Mutating a nanobody against isopentenyl-diphosphate Delta-isomerase

The target is isopentenyl-diphosphate Delta-isomerase from Gammaproteobacteria: MERNKVILVDVNDNSLGYADKMQAHEAGLLHRAFSIFIMRKFHDKTEILLQQRALTKYHCAGLWSNTCCSHPQPNDNLQHSALKRLEEELGFKLNSITWVDSHIYQAQLENSLIEHEFDHLFVNLLTQSESDNLEVRPNPVEVNNIKWLSINEIEQALKSHPEQFTPWFEATFFKVINKLSLTR

The starting nanobody, numbered sequentially like the target, is: QVQLVESGGGLVQAGGSLRLSCAASRRTFEDYNVAWFRQAPGKEREFVAKILIVLDLTTYGDSVKGRFTISRDNAEYLVYLQMDSLKPEDTAVYYCAATDLNNFSVDAEDFDYWGQGTQVTVSS

All structures here are computed, so every effect on binding is a prediction, not a measurement.

The first mutant combines Asp56Glu in CDR2 with Phe104Pro in CDR3, and the predicted loss is large. In the parent, Asp56 forms a salt bridge with the target's Lys41, while Phe104 rests against the target's Val123, Leu125 and Leu180. The mutant cannot be placed reliably. Glutamate keeps the charge, whereas proline removes an aromatic ring and constrains the backbone, making it the likelier, though unproven, cause. The starting design remains the parent.

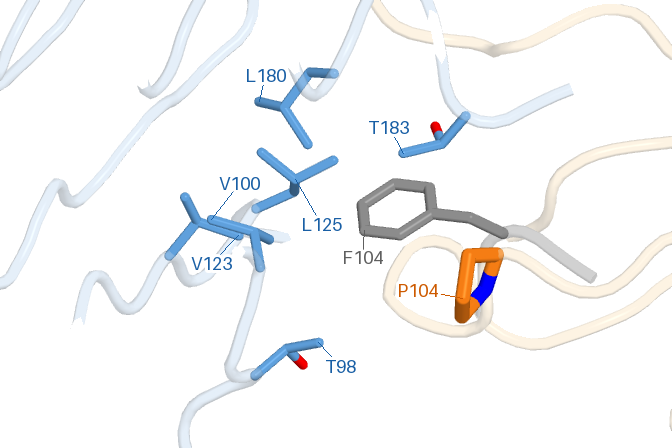
Phe104Pro overlaid on the parent's pose near target Val123, Leu125 and Leu180, with the old side chain gray, the new one orange and target residues blue. Dashes in these pictures mark polar contacts in a single prediction; the text goes by what most predictions agree on, which may be fewer bonds.

With Val54Gln in CDR2 and Asn102Ser in CDR3, the modelled interface deteriorates sharply. Val54 lies against the target's Arg40 and Leu125, and its backbone hydrogen-bonds to Lys41 and Thr46. Asn102 touches target Leu125 and hydrogen-bonds to its backbone. No dependable pose emerges. Glutamine may be too polar, or serine too short for that bond, and neither is kept.

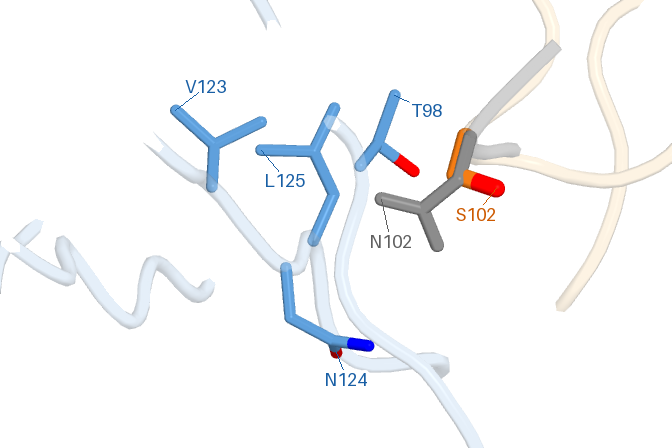
Asn102Ser overlaid on the parent's pose beside target Val123, Asn124 and Leu125.

Glu30Tyr in CDR1 and Leu57Pro in CDR2 together give a predicted gain. Glu30 only grazes the target's Gln128, whereas tyrosine lies against Gln128 and Lys41 and hydrogen-bonds to Asp44. It also removes a negative charge near that aspartate. Proline keeps leucine's contact with target Ser181 and may stiffen the loop. Neighboring contacts rearrange, and the binder's Asp56 loses its salt bridge, so that bridge appears dispensable. The credit cannot be divided, and this mutant becomes the parent.

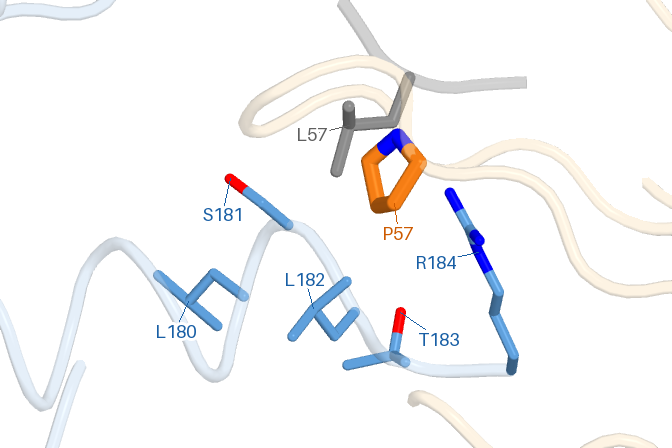
Leu57Pro with target residues Leu180 through Arg184.

Val54Phe, on its own, is predicted to be advantageous. In the current parent, valine touches the target's Met39 and Leu180 and makes a backbone hydrogen bond to Thr46. Phenylalanine gives up the last two interactions but spreads across Met39, Arg40, Lys41, Thr46 and Leu125. The binder's Phe104 also regains contact with Leu125 as Ile53 loses it. The ring probably covers this patch more fully, helped by the fact that arginine and lysine have nonpolar stems beneath their charged tips. Phe54 is carried forward.

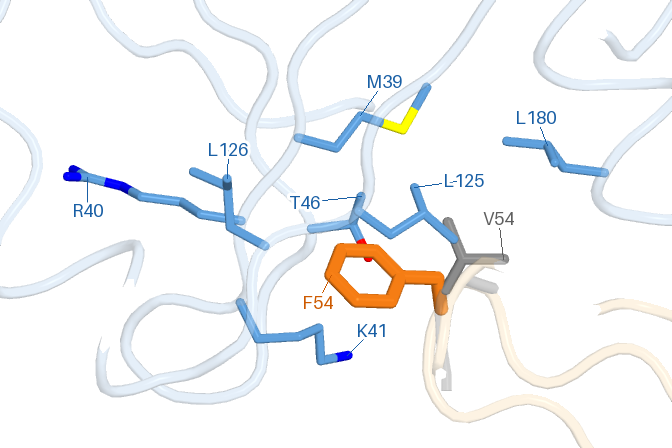
Val54Phe among target Met39, Arg40, Lys41, Thr46 and Leu125.

The modelled interaction gets much weaker with Lys50Tyr in CDR2 and Asn102His. Lys50 has no consistent target contact, while Asn102 supplies the hydrogen bond to the backbone of target Leu125. The mutant's placement is uncertain. Histidine can form hydrogen bonds, but its ring may not match the amide's geometry, and Tyr50 could also disturb the nanobody indirectly. The parent stays.

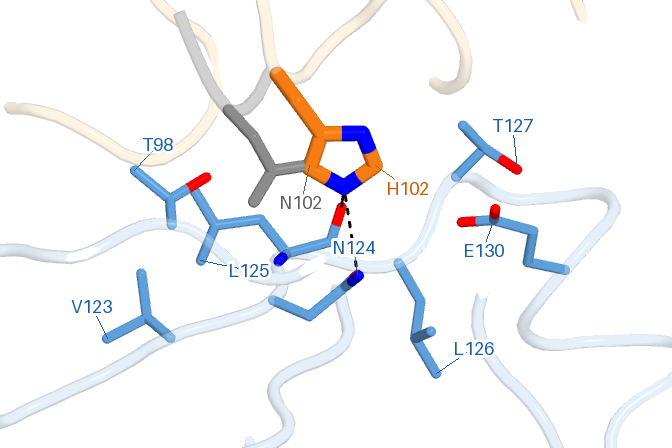
Asn102His beside target Asn124, Leu125, Leu126 and Thr127.

When Lys50Arg is paired with Val106Thr in CDR3, the modelled interface improves. Arginine keeps the positive charge and just reaches the target's Thr183. Threonine, similar to valine in shape but more polar, loses a faint contact with target Arg184. These marginal changes do not explain the result. Both mutations pass into the new parent.

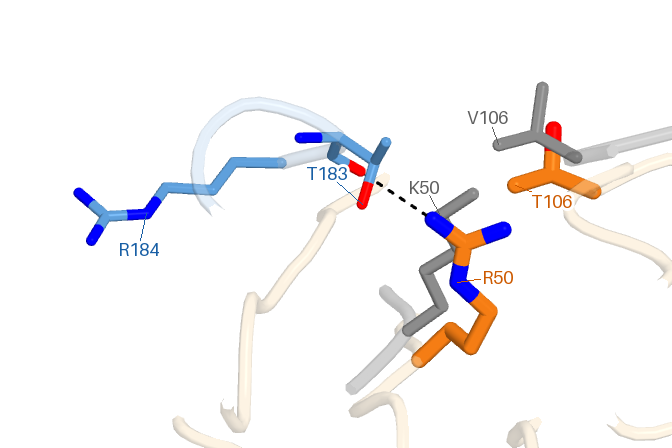
Lys50Arg and Val106Thr with target Thr183 and Arg184.

Pro57Tyr brings a large predicted loss. Tyrosine still touches the target's Ser181, and the binder's Phe54 even gains backbone hydrogen bonds to Lys41 and Thr46. However, binder Leu55 parts from target Ile177, and binder Leu101 from target Thr127. Replacing the compact, rigid proline seems to unsettle packing well beyond its own site, which the added hydrogen bonds do not offset. Proline is retained.

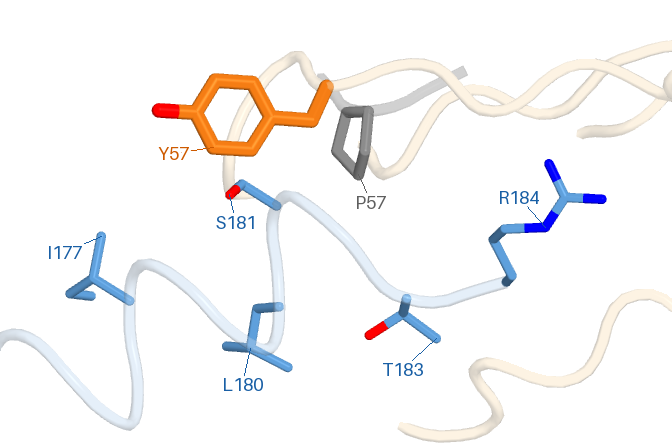
Pro57Tyr near target Ile177, Leu180 and Ser181.

Two CDR2 mutations, Phe54Asn and Thr58Trp, are predicted to be severely damaging. The pose shifts, and Asn54 leaves the patch that phenylalanine covers, instead touching the target's Lys45 and hydrogen-bonding to the backbone of Asp44. Trp58 finds no steady partner, where threonine brushes target Arg184. Binder residues 52 and 53 pick up contacts with target Leu180, but Tyr30 and Ile53 lose their hydrogen bonds. Losing the ring at 54 plausibly lets the loop slide, although the bulky tryptophan may contribute. The parent is unchanged.

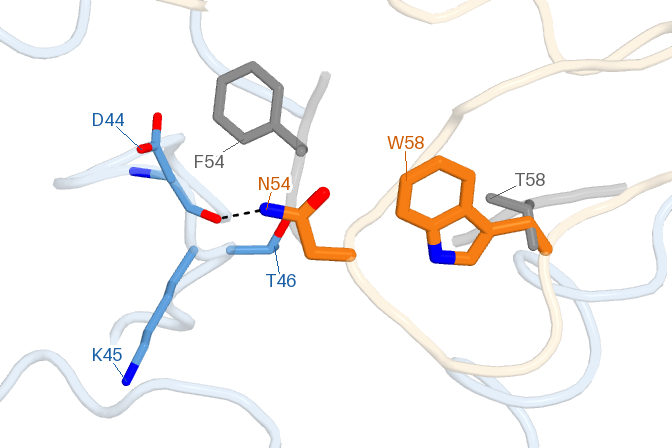
Phe54Asn and Thr58Trp near target Asp44, Lys45 and Thr46, with the old binder overlaid on the new pose.

For Pro57Thr with Phe104His, the modelled interaction gets far weaker. The parent's Pro57 meets target Ser181, and its Phe104 covers target Leu125 and Leu180. The mutant has no trustworthy pose. Histidine is aromatic but smaller and more polar than phenylalanine, so it probably suits two leucines poorly. Since the proline goes too, the cause is ambiguous, and both mutations are dropped.

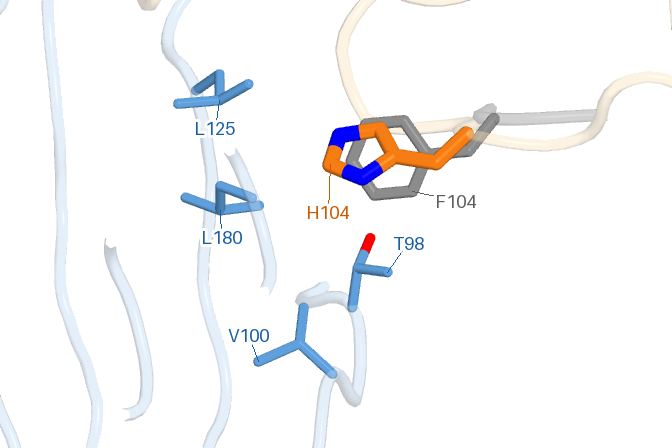
Phe104His with target Thr98, Val100, Leu125 and Leu180.

Ile53Leu and Thr59Phe, both in CDR2, yield a predicted gain. Leu53 rests against the target's Lys41, where isoleucine makes a backbone hydrogen bond. Phe59 only skims target Thr183, giving up threonine's hydrogen bond to that residue's backbone and its contact with Arg184. Leucine may fit the lysine's stem better, but the contacts offer no clear explanation. Evidently a design can lose hydrogen bonds and still fare better. This mutant is the new parent.

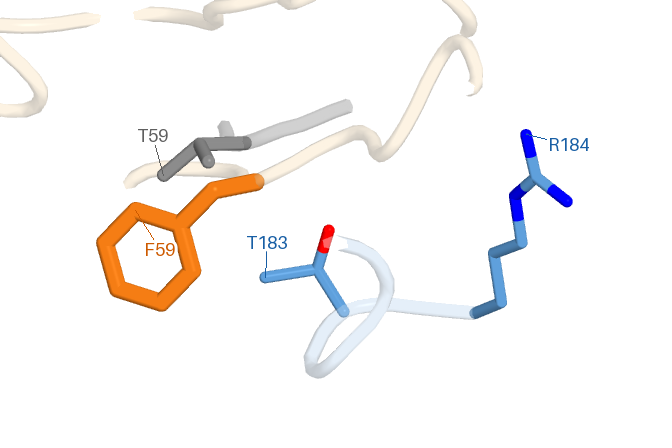
Thr59Phe beside target Thr183 and Arg184.

Pro57Val results in a predicted loss, though not a drastic one. Valine touches the target's Ser181 just as proline does, so the contacts do not account for the difference. Because both this small replacement and the large tyrosine fall short, proline's value may lie in restraining the CDR2 backbone. The parent keeps Pro57.

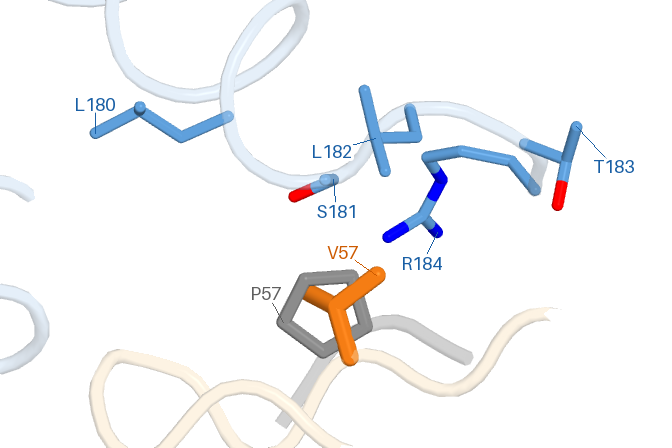
Pro57Val with target Leu180, Ser181 and Leu182.

The modelled interface deteriorates greatly under Thr58Ser and Phe104Gln, and the mutant cannot be positioned with confidence. Thr58 has only a glancing contact with the target's Thr183, and serine removes just a methyl group. Glutamine, by contrast, offers a polar amide to target Leu125 and Leu180 in place of a hydrophobic ring. That is the likelier problem, consistent with the proline and histidine mutants at 104. Neither mutation is adopted.

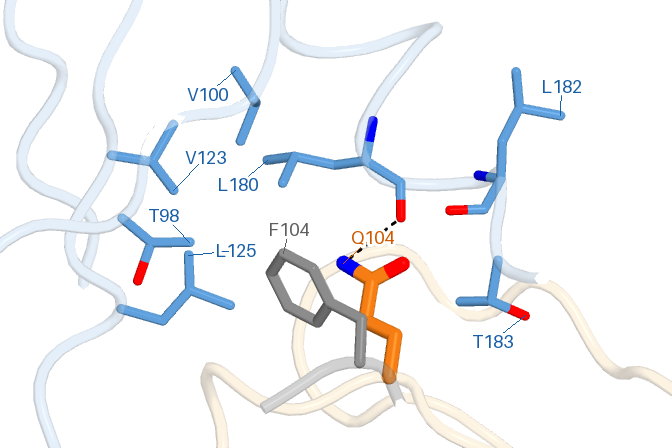
Phe104Gln among target Val123, Leu125 and Leu180.

Asn102Thr alone is predicted to be highly damaging, and it leaves no reliable pose. Threonine is also small and polar, but it branches close to the backbone and has a shorter reach. It probably cannot reproduce asparagine's hydrogen bond to the backbone of target Leu125. This single mutation shows that the position matters in its own right, as the serine and histidine mutants suggest. Asn102 stays.

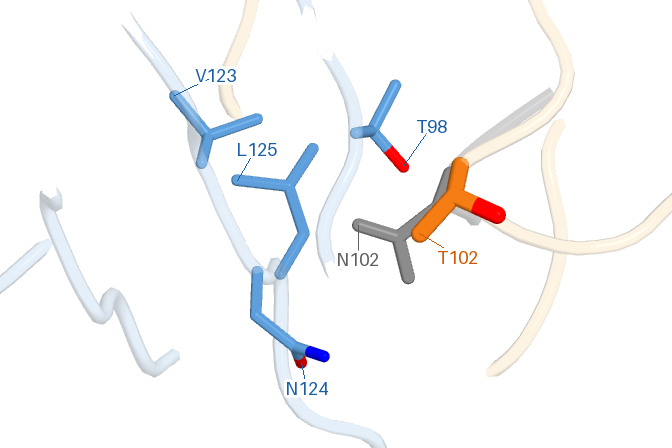
Asn102Thr overlaid on the parent's pose beside target Val123, Asn124 and Leu125.

With Leu53Glu, the predicted loss is substantial. Glutamate replaces leucine's packing against the target's Lys41 with a salt bridge and a backbone hydrogen bond to the same residue, while the binder's framework residue Asn74 loses contact with target Asp44. The charge pair looks attractive, but it may not repay the cost of stripping water from a carboxylate and giving up nonpolar contact. Leucine remains in the parent.

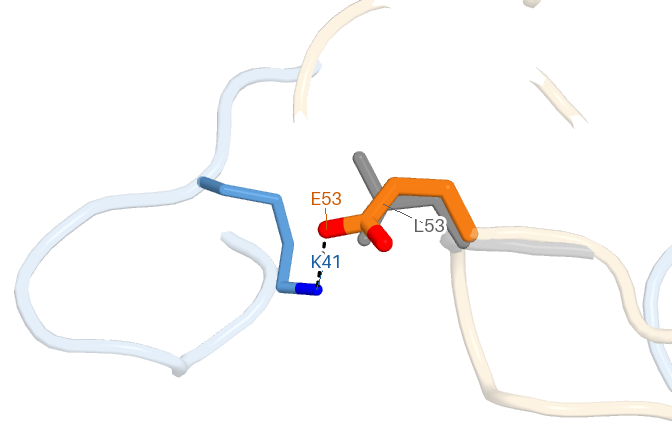
Leu53Glu beside target Lys41.

Combining Tyr30Arg with Leu101Ala in CDR3 makes the modelled interaction much weaker. Tyr30 hydrogen-bonds to the target's Asp44 and leans on Gln128, while Leu101 lies across target Leu125 and Thr127. No credible pose is found. Arginine could in principle pair with Asp44 but lacks tyrosine's rigid ring, and alanine removes most of leucine's surface. Either could be responsible, and the parent stands.

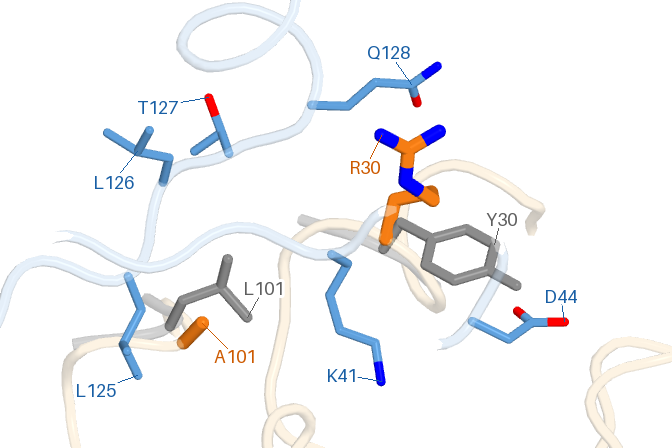
Tyr30Arg and Leu101Ala with target Asp44, Leu125, Thr127 and Gln128.

Asp31Leu in CDR1 and Leu55Ile in CDR2 produce a steep predicted loss, with the placement again uncertain. Asp31 touches the target's Thr127 and hydrogen-bonds to the backbone of Gln128, which a leucine side chain cannot do. Leu55 nestles among target Thr46, Ile177 and Leu180, where isoleucine's different branching may fit badly. The two effects cannot be separated, and neither mutation is kept.

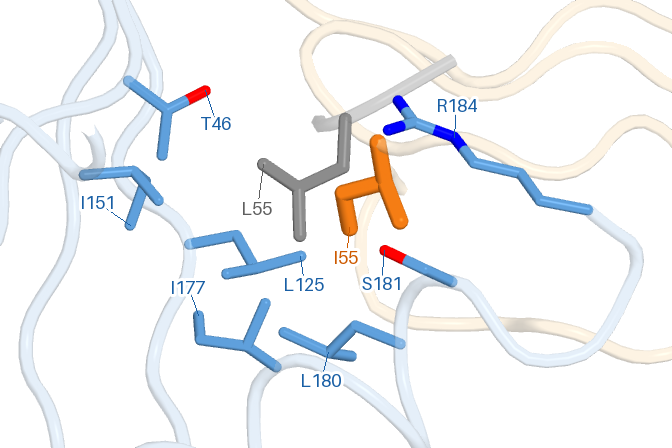
Leu55Ile overlaid on the parent's pose near target Thr46, Ile177 and Leu180.

The best design carries Glu30Tyr, Lys50Arg, Ile53Leu, Val54Phe, Leu57Pro, Thr59Phe and Val106Thr. It shows a large predicted gain over the start, and its interface is modelled with confidence.

Its sequence is: QVQLVESGGGLVQAGGSLRLSCAASRRTFYDYNVAWFRQAPGKEREFVARILLFLDPTFYGDSVKGRFTISRDNAEYLVYLQMDSLKPEDTAVYYCAATDLNNFSTDAEDFDYWGQGTQVTVSS

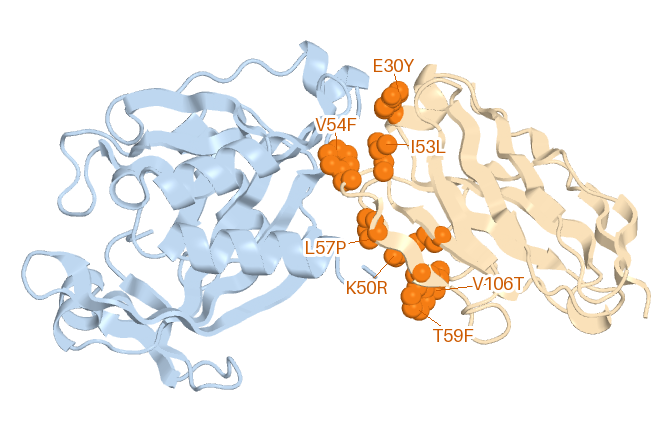
The whole final complex, with the target pale blue, the binder pale orange and side chains that differ from the start shown as orange spheres.

Against this target, the predictions favor nonpolar coverage held in place by a few well-positioned hydrogen bonds. Single mutations give the firmest guidance. The binder does best with an aromatic ring at 54 over target Met39, Arg40, Lys41, Thr46 and Leu125, a nonpolar residue at 53 against Lys41, proline at 57 beside Ser181, and asparagine at 102 to reach the backbone of Leu125.

Paired mutations support the rest less directly. They favor keeping the binder's hydrophobic Leu55, Leu101 and Phe104, which between them cover target Leu125, Thr127, Ile177 and Leu180. They also favor Tyr30 and Asp31 as hydrogen-bonding partners for target Asp44 and the backbone of Gln128. Binder positions 50, 59 and 106 make little contact, and their roles remain unclear.

The predictions argue against polar replacements at 54 or 104, against giving up Pro57 or Asn102, and against trading packing on the target's Lys41 for a salt bridge. An extra polar contact is no guarantee of stronger predicted binding.